# Fitting a minibinder to a Marinomonas beta-barrel protein

The target is an outer membrane protein beta-barrel domain-containing protein from an unclassified Marinomonas. The binding site is a largely hydrophobic stretch of strands and their adjoining loops, and the binder is an 82-residue helical miniprotein.

Target sequence: MKILLLFMISFSHFLYADEETLESDVNDTFYLGGAFVTWNYDESGEVYSPISFEGIFDYELFNPLEISLRLGMGFGDAENEDVSNRTVGVDLYKLLYFKPYLSFEDARLYALFGYADYDISSNTKAQASGVSYGIGADYNLFDVSKLFIEWRTMPDNGAFELSSISIGLTLPY

Starting binder: DALEYFRRLRRRLDDDDDDDDDDEERLRKIERAEKTLDFAESFFDAAYKLASGYSGFNKEKFDFAKKVTMSIFAPALLKYVQ

All structures here are computer models, and all binding effects are predicted from them, not measured. Each trial edits the current lead, meaning the best design so far. Target residues are always labelled as such; the rest belong to the binder, which meets the site with helix 2, helix 3 and the loop between them.

## The two helices and their connecting loop

Trial 1: what do K79R and Y80Q do at the end of helix 3?

Result: The pair is predicted to be harmful. R79 gains packing and a backbone hydrogen bond with target Y173, which lysine only grazed. However, Q80 leaves target V144 for target P172, and losing the aromatic contact may outweigh the new bond.

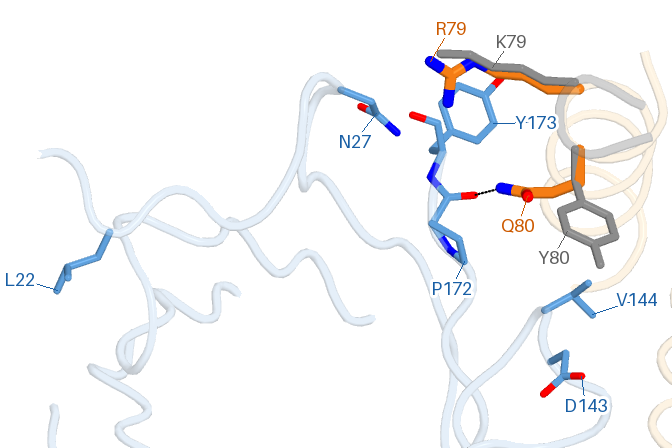
K79R and Y80Q near target V144, P172 and Y173, with old side chains gray, new ones orange and target residues blue. Throughout, dashed lines are the polar contacts of just the one model drawn; the text goes by what most predictions agree on, which may be fewer bonds.

Trial 2: how about L50V in helix 2 with F57I in the loop?

Result: This is a large predicted loss. The shorter V50 no longer holds target F36. I57 still meets target F75, but A51 loses its contact there, so thinner packing around both target rings is a plausible cause.

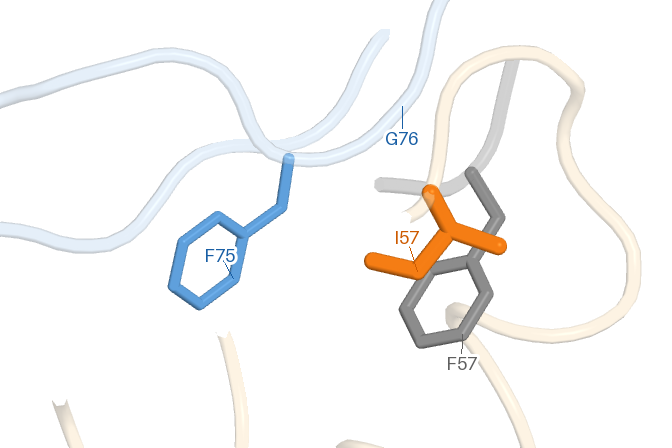
F57I beside target F75 and G76.

Trial 3: what happens with F73W and L77Y in helix 3?

Result: The modelled interface deteriorates sharply. In the current lead, F73 lies against target G33, L169 and L171, and L77 also touches target L171. The variant cannot be placed reliably, so crowding by the larger rings is only a guess.

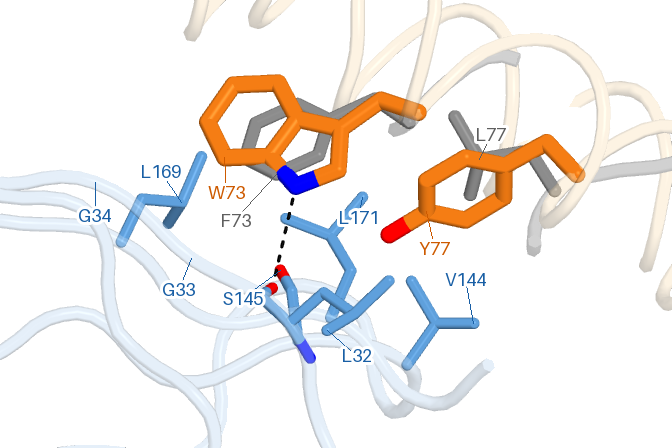
F73W and L77Y near target G33, L169 and L171.

Trial 4: how do E60D and A65K fare in helix 3?

Result: They come out far behind in the prediction. Position 60 has no stable contact either way. K65 meets target F75 where alanine met target F53, while S55 and F57 lose their holds on target E79 and F75, respectively. A charge probably suits this aromatic patch poorly.

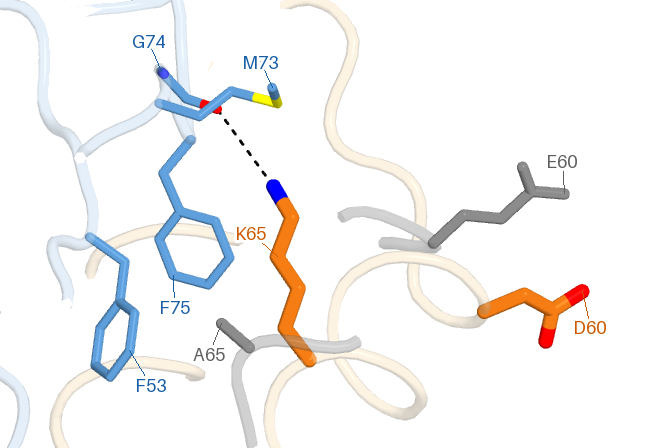
A65K and E60D, with target F53, M73 and F75.

Trial 5: what about Y54M in the loop and A65I in helix 3?

Result: The modelled interface improves, and both edits enter the current lead. I65 keeps alanine's contact with target F53 and also reaches target M73 and F75, plausibly filling a hydrophobic gap. M54 gives up tyrosine's hydrogen bond to the target S49 backbone and its contact with target P50, but retains target I51 and G76 and adds target A78. Nearby, G56 gains a backbone hydrogen bond with target D77. Neither edit can be credited alone.

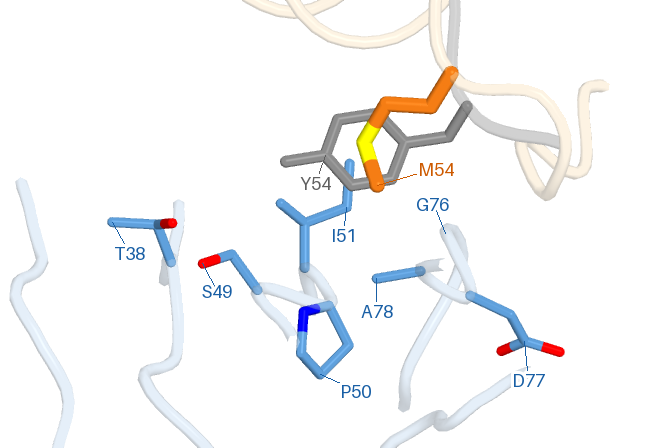
Y54M among target S49, I51, G76 and A78.

## The aromatic patch and the site's edges

Trial 6: what do F73N and K79I do in helix 3?

Result: They are predicted to be very harmful, and no dependable binding arrangement emerges. F73 had covered target G33 and L171, a surface that probably favors a ring over a polar amide, since glycine leaves room above the strand. K79 had packed against target Y173 and hydrogen-bonded to its backbone, a bond isoleucine's side chain cannot make.

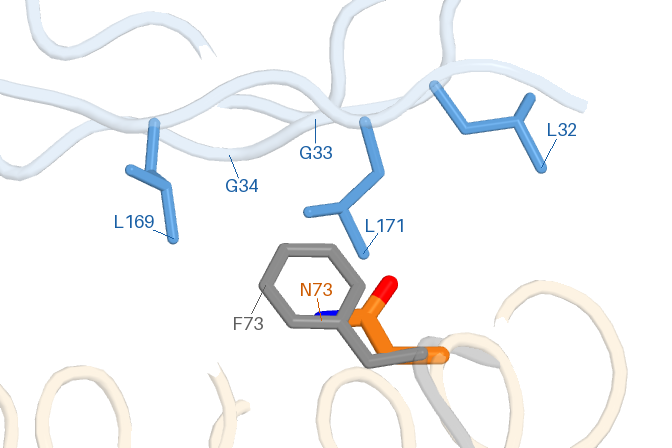
F73N near target G33 and L171, with the variant laid onto the earlier design's pose.

Trial 7: how about R32N in helix 2 with A76L in helix 3?

Result: The pair is predicted to be harmless but no real gain, so the current lead stays. N32 trades arginine's packing on target D143 and V144 for a hydrogen bond to the target F142 backbone, while R28 forms a salt bridge with target D143. L76 reaches beyond target Y173 to target L32 and L171. Extra contacts do not guarantee a better prediction.

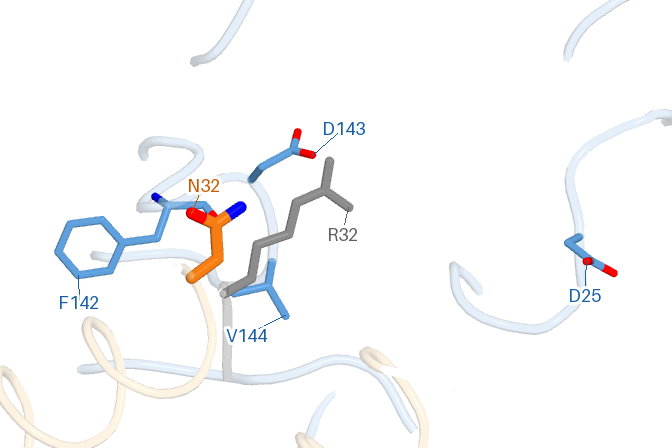
R32N beside target F142, D143 and V144.

Trial 8: what follows from F57Y in the loop and I65L in helix 3?

Result: The variant comes out behind in the prediction. Y57 keeps the contact with target F75. L65 touches target F53 and F75 but misses target M73, suggesting that branching matters even between side chains of equal size.

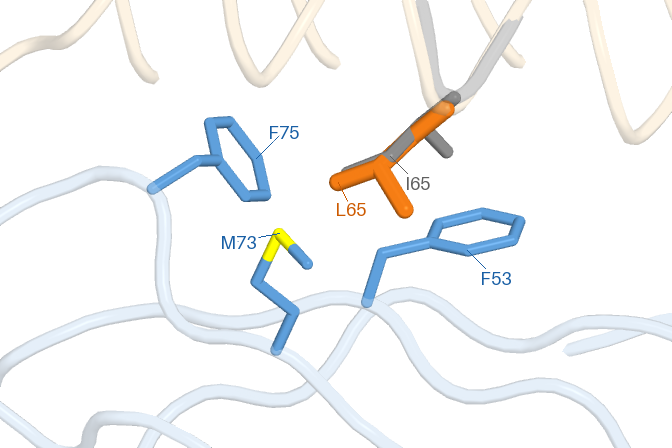
I65L with target F53, M73 and F75, the old binder laid onto the new pose.

Trial 9: what about I65W and K79M in helix 3?

Result: A large predicted loss follows. W65 keeps target F53 and M73 but loses target F75, and the loop's contacts shift, perhaps to accommodate its bulk. M79 loses both the packing and the hydrogen bond that lysine made with target Y173.

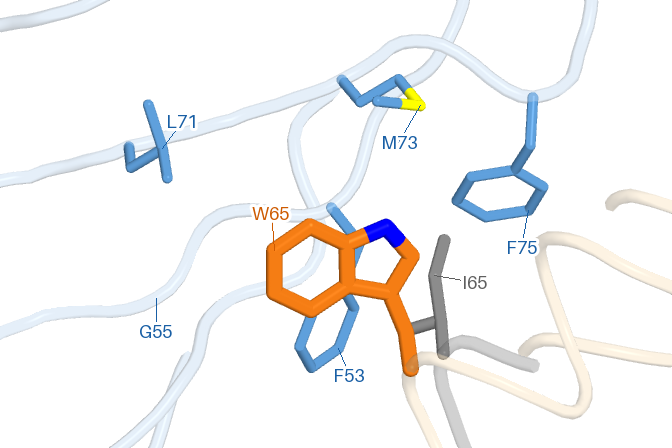
I65W near target F53, M73 and F75.

Trial 10: how do R32Y in helix 2 and L77Y in helix 3 fare?

Result: They fall far behind in the prediction, with no trustworthy placement on the target. R32 had rested against target F142, D143 and V144, and L77 against target L171. Both variants containing L77Y behave this way, which casts suspicion on that bulkier, more polar side chain without isolating it.

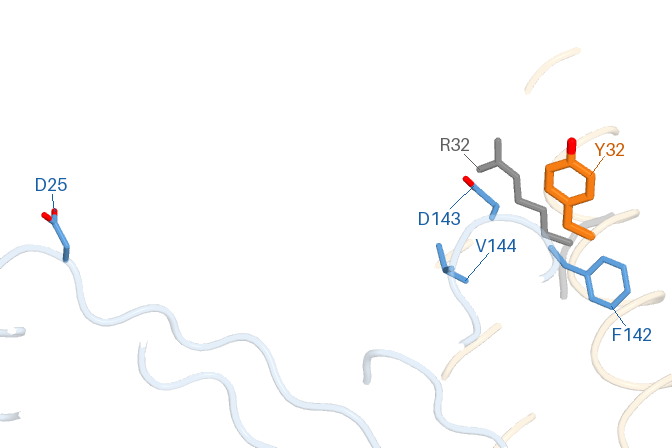
R32Y beside target F142, D143 and V144.

Trial 11: what happens with F39L in helix 2 and Y80Q in helix 3?

Result: The modelled interface deteriorates. The smaller L39 retains target F142 and L169 but loses target L141 and L147. Q80 exchanges packing on target V144 for a hydrogen bond to the target P172 backbone. New contacts from F43 and F44 apparently do not repay the lost hydrophobic coverage.

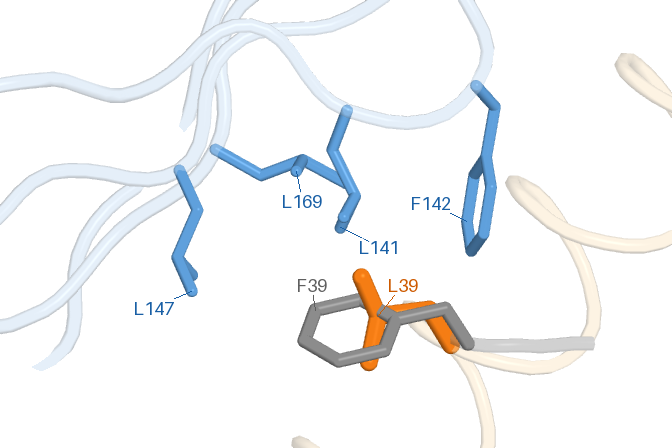
F39L among target L141, F142, L147 and L169.

Trial 12: what do R32A in helix 2 and F57G in the loop do?

Result: Together they are predicted to be harmful. Of arginine's partners, A32 keeps only target F142, and G57 merely brushes target F75. Loop hydrogen bonds to target F75 and E79 disappear, possibly because the loop is looser without its ring.

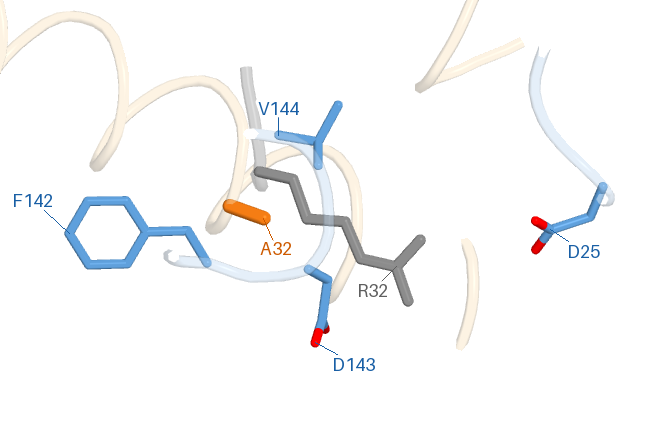
R32A near target F142, D143 and V144.

## The helix faces along the strands

Trial 13: how about T69I and Y80V in helix 3?

Result: The predicted loss is large. T69 had only skimmed target F53, while Y80 rested on target V144. Valine may be too short to replace that ring, but the variant's position is too uncertain for contacts to explain the outcome.

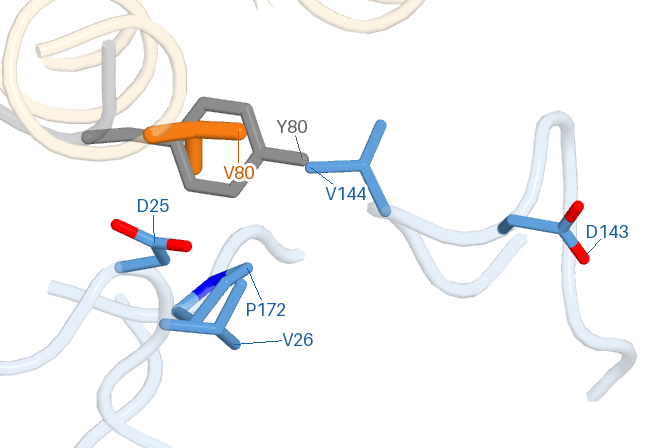
Y80V near target V144 and P172.

Trial 14: what comes of F57I in the loop with I65V in helix 3?

Result: The modelled interface deteriorates greatly. I57 hardly reaches target F75, and V65, one carbon smaller than isoleucine, loses target M73. The loop also sheds hydrogen bonds to target D77 and E79. Both side chains may underfill this patch.

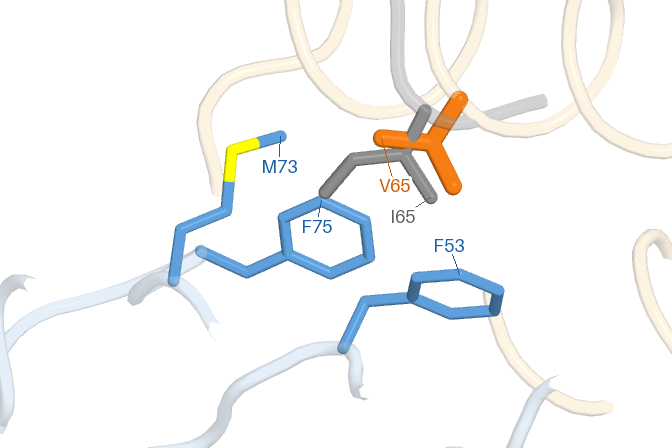
I65V with target F53, M73 and F75.

Trial 15: what about F39W in helix 2 and K61T in helix 3?

Result: This pair is predicted to be strongly harmful and yields no convincing complex. F39 had nestled among target L141, F142, L147 and L169, and K61 had lain along target M73 and F75. Tryptophan could be too large, or threonine too short.

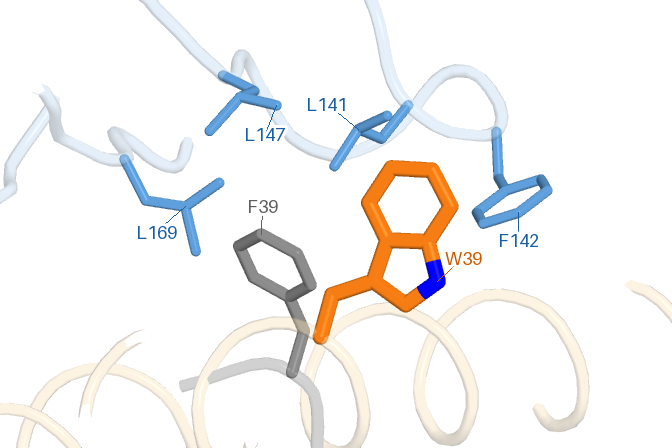
F39W among target L141, F142, L147 and L169.

Trial 16: how do T69V and Y80F fare in helix 3?

Result: They come out behind in the prediction. V69 now packs against target F53, and F80 keeps tyrosine's contact with target V144. These local contacts do not explain the loss, although F39 elsewhere lets go of target F142 and L169.

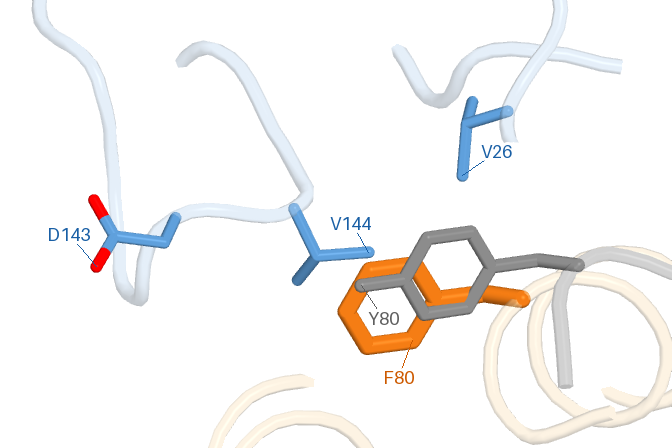
Y80F beside target V26, D143 and V144.

Trial 17: what do R32N and F43M do in helix 2?

Result: The pair is predicted to be helpful, and both edits are kept. N32 again gives up target D143 and V144 and hydrogen-bonds to the target F142 backbone. M43 retains target F36 and I167 and adds target G168, while F44, T69 and A76 gain packing on target F36, F53 and L171, respectively. Flexible methionine may let the helices settle closer. R32N brought no gain alongside A76L, which points toward F43M, but neither edit is tested alone.

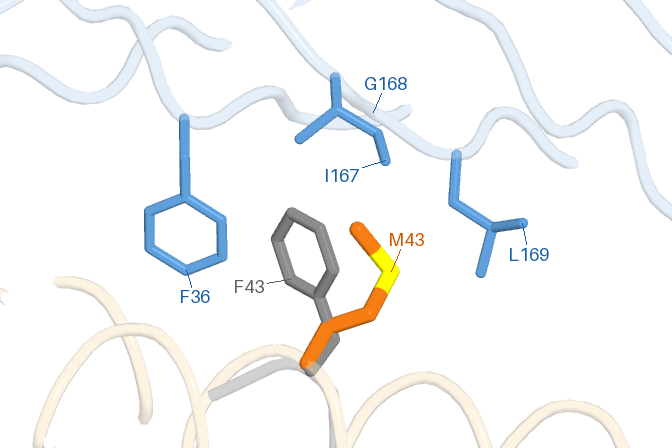
F43M with target F36, I167 and G168, the old binder laid onto the new pose.

## The whole interface

The best design carries R32N, F43M, Y54M and A65I. It comes out far ahead of the start in the prediction, with a confidently modelled interface.

Final binder: DALEYFRRLRRRLDDDDDDDDDDEERLRKIENAEKTLDFAESMFDAAYKLASGMSGFNKEKFDFIKKVTMSIFAPALLKYVQ

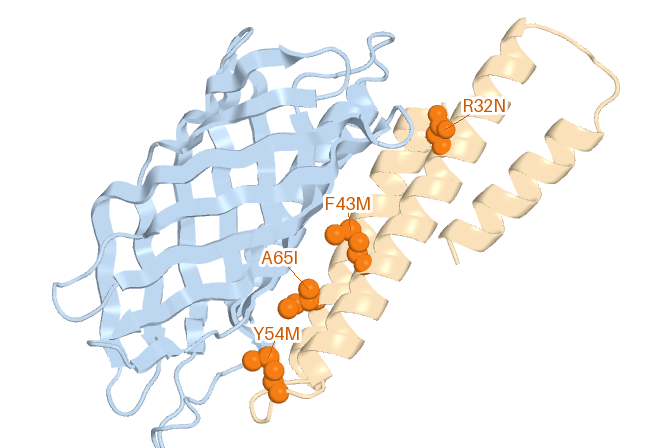
The final complex, with the target pale blue, the binder pale orange and the side chains changed by R32N, F43M, Y54M and A65I as orange spheres.

Because every trial pairs two edits, preferences at single positions are inferences. Across the strands, the predictions favor closely fitted hydrophobic side chains: I65 spanning target F53, M73 and F75; F39 among target L141, L147 and L169; M43 against target F36 and I167; and F73 and L77 over target L171. In the loop, they favor M54 against target I51 and F57 on target F75, with hydrogen bonds from S55, G56 and N58. At the edge, they favor polar N32 and K79 bonding to the target backbone, and Y80 on target V144.

The predictions disfavor designs that enlarge positions 39, 73 or 77, shrink 39, make 73 polar, or replace F57, I65 or Y80, even with close relatives. On this target, a side chain's shape appears to count for more than added bulk or hydrophobicity.